How does an antibody hold a surface where greasy side chains sit right beside charges? That was the problem posed by this site on a putative HesB family protein from Cyanobacteriota, where valines and leucines lay among acidic and basic residues, and loops left backbone groups open to hydrogen bonding.

The target sequence: MMQLSPAAASEIKRLKLKQPQNVLFRLAIKPGGCSGWFYDTSFDETVKVSDRVFDLNGIQLVVDADSLKYVDALIVDYSEDLMGGGFRFQNPLASSICGCGNSFNLNQDSLSNNQ

The starting antibody Fv: VH: EVQLQESGPSLVKPSQTLSLTCSVTGDSITKHIWSWIRKFPGNKLEYMGYIFLTGNIYYHPSLKSRISITRDTSKNQYYLQLNSVTTEDTATYYCASNNDDVWGAGTTVTVSS VL: DIVLTQSPATLSVTPGDSVSLSCRASQSVRSILHWYQQKSHESPRLLIKYADTPASGIPSRFSGSGSGTDFTLSINSVETEDFGMYFCQQLYDNSSTFGGGTKLEIK

Computed backbone of the complex, before any changes:
Amino acid sequence: MMQLSPAAASEIKRLKLKQPQNVLFRLAIKPGGCSGWFYDTSFDETVKVSDRVFDLNGIQLVVDADSLKYVDALIVDYSEDLMGGGFRFQNPLASSICGCGNSFNLNQDSLSNNQ
Amino acid sequence: EVQLQESGPSLVKPSQTLSLTCSVTGDSITKHIWSWIRKFPGNKLEYMGYIFLTGNIYYHPSLKSRISITRDTSKNQYYLQLNSVTTEDTATYYCASNNDDVWGAGTTVTVSS
Amino acid sequence: DIVLTQSPATLSVTPGDSVSLSCRASQSVRSILHWYQQKSHESPRLLIKYADTPASGIPSRFSGSGSGTDFTLSINSVETEDFGMYFCQQLYDNSSTFGGGTKLEIK
């Protein structure tokens, strides 16, 4: 079951206040990055019939169909550290860490979007 | 426990407007994608359209000139309106929640003079 | 619209048999395909979502496989309550078409 920490929920709420009305927070796993895959977060005005909407800590988080298998046990957190504020992803399915140090591979993908 | 229940007339005359209500309990119609589907005699299923959590709507192109999907968030209901019906609109109509993986029980509507 | 072709149209089996039902799409739907069971006078029941993921509460004898254009629903050791209609649905695009169905009936 995907989890969203209180810190991540608070940051999403803060970011939503800066967006047009009726936007949704979308999480996707996309090809790209130095390890072949990365976590993509965005605000989106539309949903496809194939999307799933999760209600986590007062946030409606949208996940596209292709990403669903890779997020089942994903923990989304938010923290500030030496590299600045950003979303952090803990995924039991990650098989390796990218040499750039910012993300996990999800057997064939995983990268932090905090760059 | 999420439940969806369709209600409306079982008989509609040709050229009239078919109006159905989906009543939802156990979930909020403001949170998800809410659909209308119909099943014709002969077991053919047709996806008619949806209303999603922001209030935006999709209609199947074959129905776009005749269909309307609306909601009343205070009643936790959403609605189907199909104008200018013909006998070819005779079907069992279902409402469904994409996110809860639940369909309503269905309501059979016959279009006949 | 994306056409889903289900085969066979009817499958007659004895309880305890294992069966496979086919759904073939006219173009790739990746893995965005659901399987439903519908018994007489009931609403459709979601069995398998996204090609291979069982829905909540679905017995382990039901499984799904495939991607792209060719999909299979497998029922391992059919039980008497499994007889009825089976439909596939693609959600790859918003038209969200259904297959014509396979009737699973007792031999």

Every structure here was computed, and every verdict on binding came from those models rather than from measurement. Antibody residues are marked HC for heavy chain or LC for light chain, numbered sequentially along each; unmarked residues belong to the target.

At the outset, the heavy chain lay against Val47, Val49, Val53 and Leu24, and the light chain reached Ala65 and Leu68. Salt bridges included HC Lys31 with Asp55 and HC Asp101 with Arg52.

## Mutant 1: HC 32 and 56

With HC H32S and HC N56K, the antibody was predicted to bind more tightly than the starting design. HC His32 had only grazed Val53, and the serine made no lasting contact. HC Lys56, like the asparagine before it, merely brushed Glu45. A positive charge near that carboxylate may have helped, but the contacts offered no clear explanation. Both mutations were carried forward.

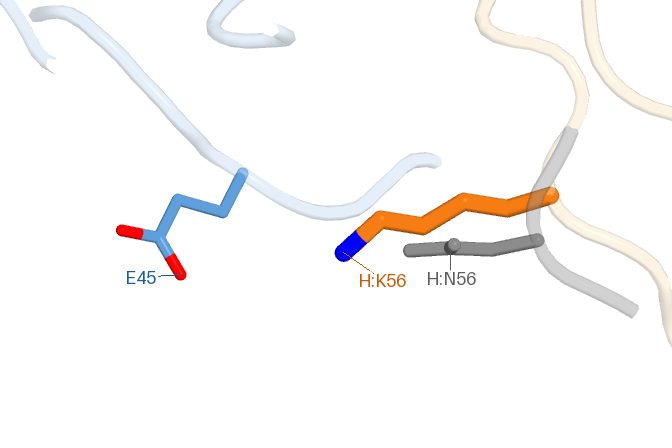
HC N56K beside target Glu45, with the old side chain gray, the new one orange and the target's residues blue. Only one of the repeated predictions is pictured each time, with dashes for its possible hydrogen bonds; the description keeps to bonds found in a majority of the models.

## Mutant 2: HC 33 and LC 91

Combining HC I33S with LC L91N made predicted binding far weaker than for the best design so far. HC Ile33 had rested on Val53, and LC Leu91 on Val49 and Ser50. The mutant could not be placed reliably on the target, so its contacts were unknown. Putting small polar groups against the valines probably removed essential hydrophobic burial.

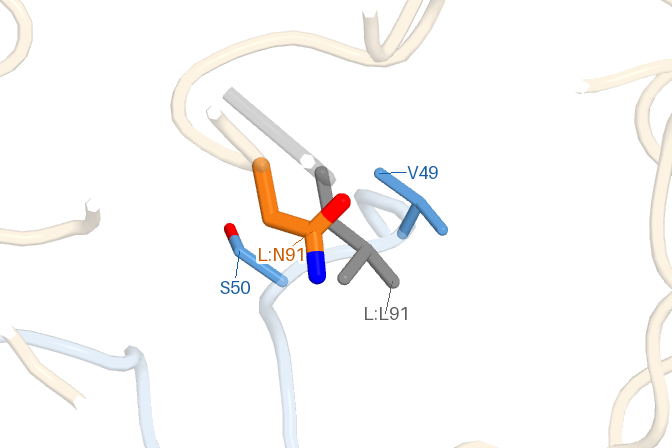
LC L91N with target Val49 and Ser50.

## Mutant 3: HC 31 and 101

HC K31S together with HC D101G ranked worse. HC Lys31, in CDR-H1, had paired with Asp55, whereas serine hardly reached it. Glycine in CDR-H3 gave up the salt bridge to Arg52. Losing these charge pairs was the likely cost, although their shares could not be separated.

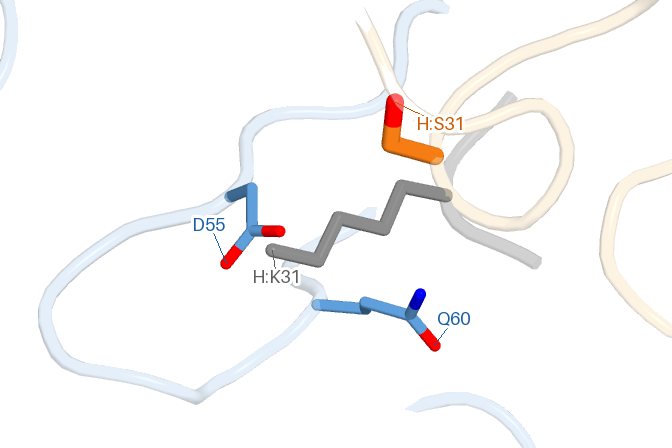
HC K31S with target Asp55 and Gln60.

## Mutant 4: HC 34 and LC 32

The pair HC W34R and LC I32S was predicted to be harmless, but brought no gain and was not kept. Neither residue at HC 34 engaged the target steadily. LC Ile32 had leaned on Ala65, which serine only skimmed, suggesting that this small hydrophobic contact contributed little.

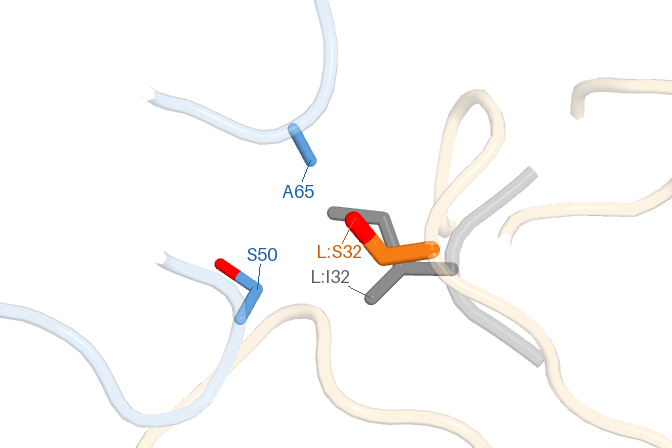
LC I32S with target Ser50 and Ala65.

## Mutant 5: LC 50 and 91

Predicted binding was essentially unchanged by LC Y50F and LC L91I, and neither was retained. LC Tyr50 had hydrogen-bonded to Arg52 and the Ser50 backbone. Phenylalanine lost those bonds but lay against Arg52, Ala65 and Leu68, so the ring seemed to matter more than the hydroxyl. LC Ile91 kept the contact with Ser50 while letting go of Val49.

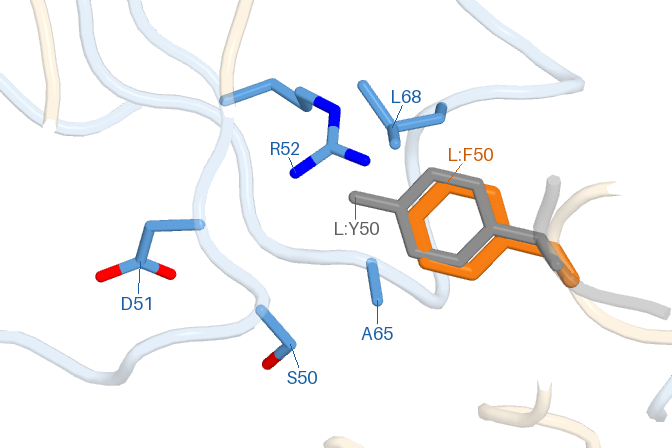
LC Y50F with target Ser50, Asp51, Arg52, Ala65 and Leu68.

## Mutant 6: HC 54 and 58

HC T54N and HC Y58H, both in CDR-H2, improved predicted binding. HC Thr54 had simply touched Leu24. Asparagine preserved that contact and added a hydrogen bond to the Asn22 backbone, plausibly because its amide reaches farther than a threonine hydroxyl. Nearby, HC Lys56 now formed a salt bridge with Glu45. HC 58 had no steady partner before or after. This became the best design so far.

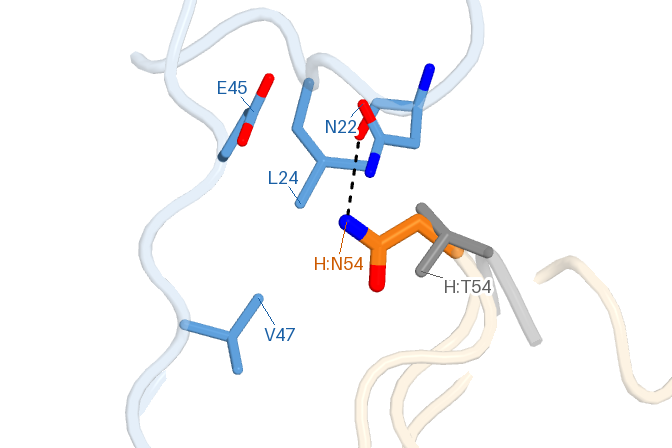
HC T54N with target Asn22, Leu24, Glu45 and Val47.

## Mutant 7: HC 54 and LC 91

The mutant carrying HC N54T and LC L91I was predicted to bind more weakly. Threonine still met Leu24, but the bond to the Asn22 backbone disappeared. LC Ile91 touched Val49 and Ser50 just as leucine had. Since that isoleucine had been tolerated in mutant 5, suspicion fell mainly on the missing amide.

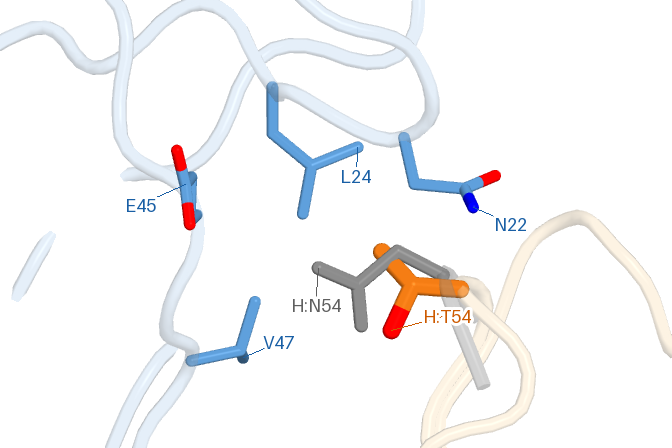
HC N54T with target Asn22, Leu24, Glu45 and Val47.

## Mutant 8: HC 53 and LC 91

Predicted binding was reduced when HC L53P accompanied LC L91I. HC Leu53 had spanned Leu24, Val53 and Gln60, while proline reached only Val53. The light-chain isoleucine again preserved its position's contacts. Proline is shorter than leucine and constrains the backbone, and either property could have weakened the fit of CDR-H2.

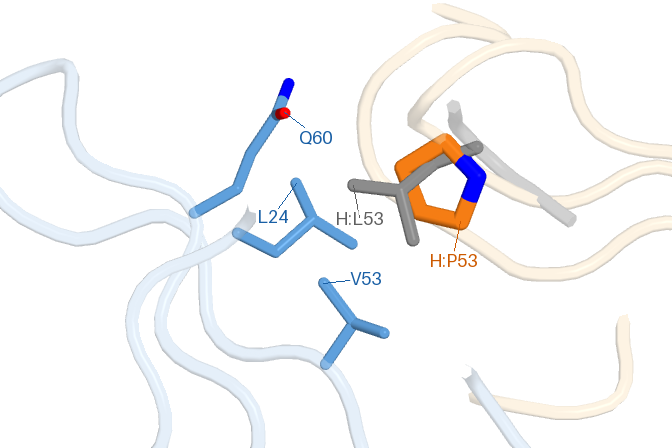
HC L53P with target Leu24, Val53 and Gln60.

## Mutant 9: HC 52 and 54

HC F52L paired with HC N54T was predicted to be harmful. The ring of HC Phe52 had covered Leu24, Val47, Asp51 and Val62; leucine retained only Val47. Threonine once more lacked the bond to Asn22. Reduced surface coverage and the lost hydrogen bond could both have contributed.

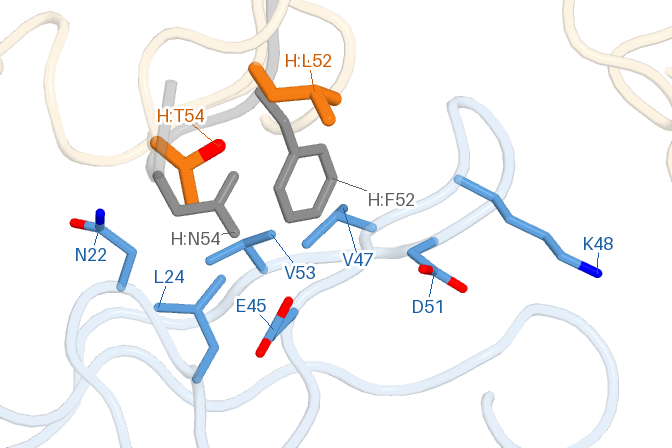
HC F52L and HC N54T with target Asn22, Leu24, Glu45, Val47, Lys48, Asp51 and Val53.

## Mutant 10: HC 33 and 50

Introducing HC I33F and HC Y50V gave stronger predicted binding. HC Ile33 had by now been touching just Asp51, but phenylalanine extended across Val47, Val49 and Val53 as well, a good match for a broad nonpolar ring. HC Val50 maintained the tyrosine's contact with Val49, and its smaller size may have made room.

The neighbors adjusted too. HC Phe52 shifted from Leu24 and Asp51 toward Lys48 and Val49, and HC Asn54 gained a bond to the Glu45 backbone. Both mutations joined the best design so far.

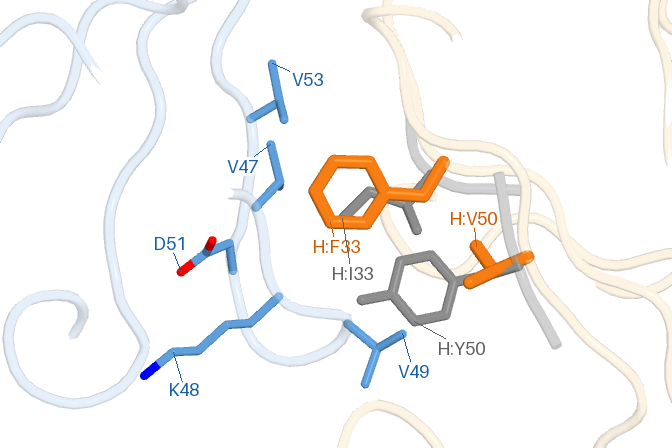
HC I33F and HC Y50V with target Val47, Lys48, Val49, Asp51 and Val53.

## Mutant 11: HC 52 and 99

With HC F52I and HC N99V, the design ranked far worse. Isoleucine held Val47 but abandoned Lys48 and Val49. In CDR-H3, HC Asn99 had touched Val53 and hydrogen-bonded to its backbone. Valine, with no polar side-chain group, kept only the main-chain bond to Arg52. The salt bridge from HC Lys56 also vanished, so the damage could have had several sources.

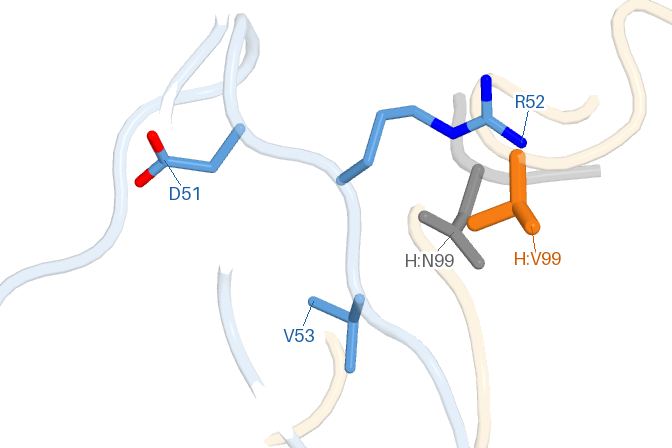
HC N99V with target Asp51, Arg52 and Val53.

## Mutant 12: HC 33 and 52

HC F33V plus HC F52I was predicted to bind much more weakly. Valine scarcely reached Val47 and Val53, where the ring had made broad contact. HC Ile52 met Thr46 and Val47 instead of running from Val47 to Val49. Both replacements were hydrophobic, which suggested that this patch also required size and a flat shape.

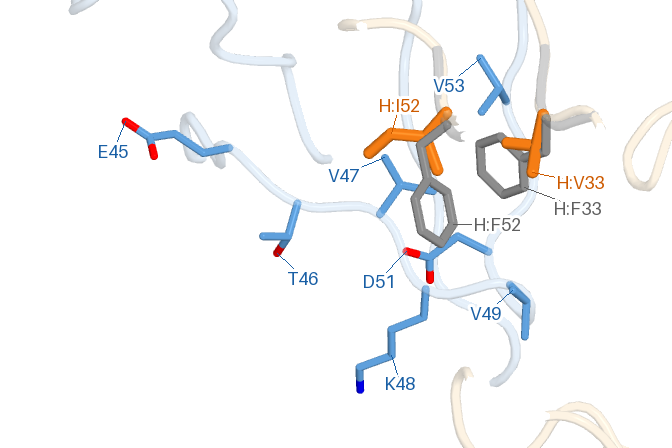
HC F52I and HC F33V with target Glu45, Thr46, Val47, Lys48, Val49, Asp51 and Val53.

## Mutant 13: HC 33 and LC 91

Predicted binding was weaker with HC F33L and LC L91Y. HC Leu33 still touched Val49 and Val53, but no longer Val47 or Asp51. LC Tyr91 had the same partners as the leucine it replaced. The shrunken footprint at HC 33 was the more visible cause, though a cost from the bulkier tyrosine could not be excluded.

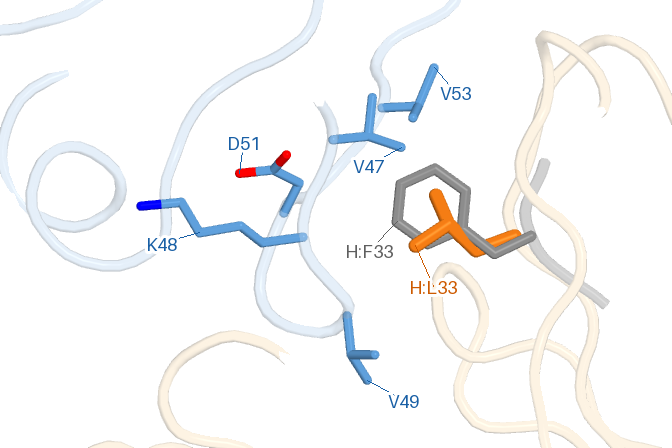
HC F33L with target Val47, Lys48, Val49, Asp51 and Val53.

## Mutant 14: HC 52 and 98

The combination of HC F52M and HC N98F also ranked worse. Methionine kept Val47 and Val49 but missed Lys48. HC Asn98 had only brushed Val49 and Arg52; phenylalanine made a main-chain bond to Arg52, yet its ring found no steady partner. Meanwhile HC Phe33 slipped off Val53, so either mutation may have disturbed the packing.

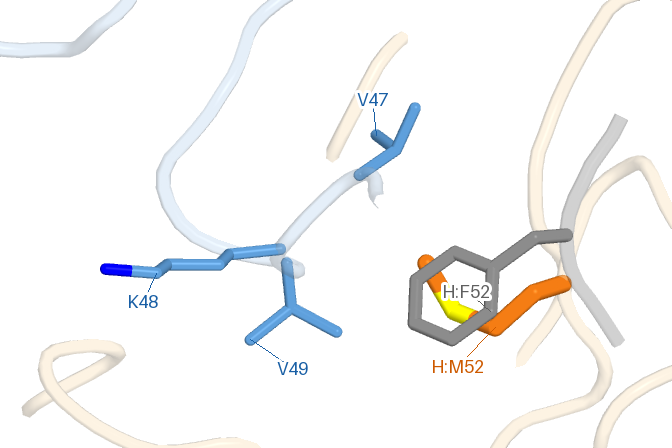
HC F52M with target Val47, Lys48 and Val49.

## Mutant 15: HC 50 and 54

Restoring two starting residues, through HC V50Y and HC N54T, reduced predicted binding. Tyrosine touched Val49 as valine had, but the rings at HC 33 and 52 rearranged, perhaps from crowding. Threonine lost the bonds to the Asn22 and Glu45 backbones and hardly met Leu24. Each return to threonine had now coincided with a decline, though always alongside another mutation.

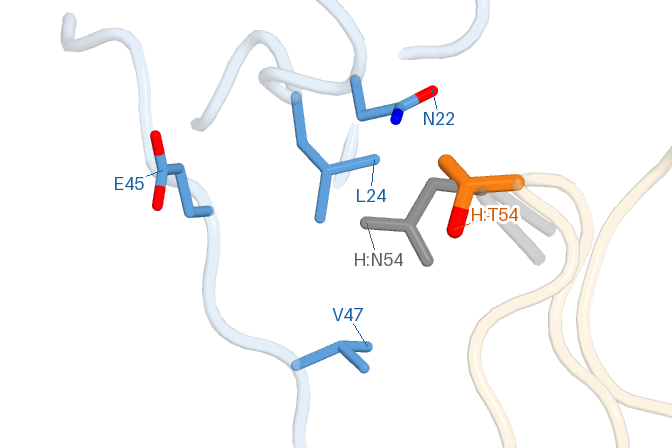
HC N54T with target Asn22, Leu24, Glu45 and Val47.

## Mutant 16: HC 52 and 101

HC F52W with HC D101Q left predicted binding about the same, and the pair was not adopted. Tryptophan covered Val47, Lys48 and Val49 like phenylalanine, and added a hydrogen bond to the Lys48 backbone. Glutamine forfeited the salt bridge to Arg52. Either both changes were mild, or a gain offset a loss.

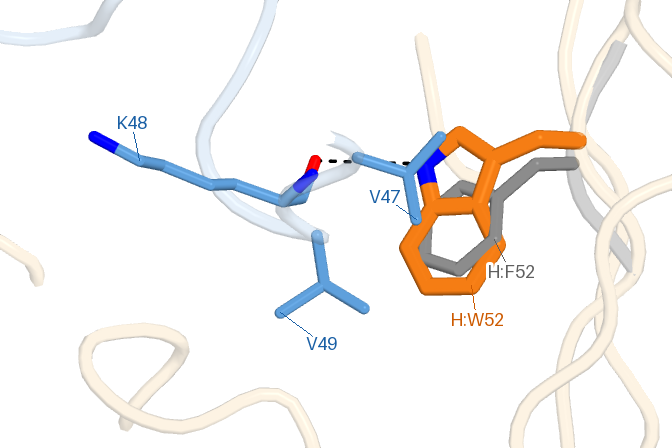
HC F52W with target Val47, Lys48 and Val49.

## The design that emerged

Mutant 10 was the best overall, with a confidently modelled interface and far stronger predicted binding than the start. It carried HC H32S, I33F, Y50V, T54N, N56K and Y58H, with the light chain unaltered.

Its sequence: VH: EVQLQESGPSLVKPSQTLSLTCSVTGDSITKSFWSWIRKFPGNKLEYMGVIFLNGKIHYHPSLKSRISITRDTSKNQYYLQLNSVTTEDTATYYCASNNDDVWGAGTTVTVSS VL: DIVLTQSPATLSVTPGDSVSLSCRASQSVRSILHWYQQKSHESPRLLIKYADTPASGIPSRFSGSGSGTDFTLSINSVETEDFGMYFCQQLYDNSSTFGGGTKLEIK

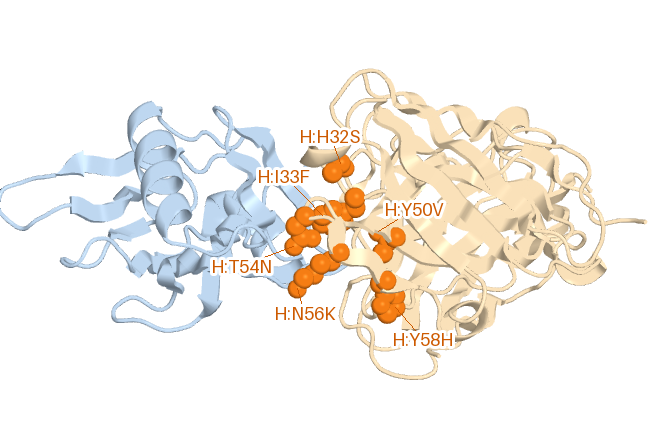
The whole final complex, with the target pale blue, the antibody pale orange and side chains that differ from the start as orange spheres.

## What this target wanted

Because mutations came in pairs, the lessons for individual positions remained inferences. Above all, the predictions favored aromatic rings over Val47, Val49 and Val53: phenylalanine at HC 33, and phenylalanine or possibly tryptophan at HC 52. Valine at HC 50, leucine at HC 53 and leucine or isoleucine at LC 91 completed the hydrophobic surface.

Around it, they favored asparagines at HC 54 and 99 to engage the target's backbone, and lysines at HC 31 and 56 facing Asp55 and Glu45. The need for aspartate at HC 101 was less certain. LC 32 tolerated serine, and LC 50 could do without its hydroxyl.

The changes to avoid, by these predictions, were non-aromatic replacements at HC 33 or 52, small polar residues at HC 33 and LC 91 together, proline at HC 53, and removal of the amides that hydrogen-bonded to the target's backbone.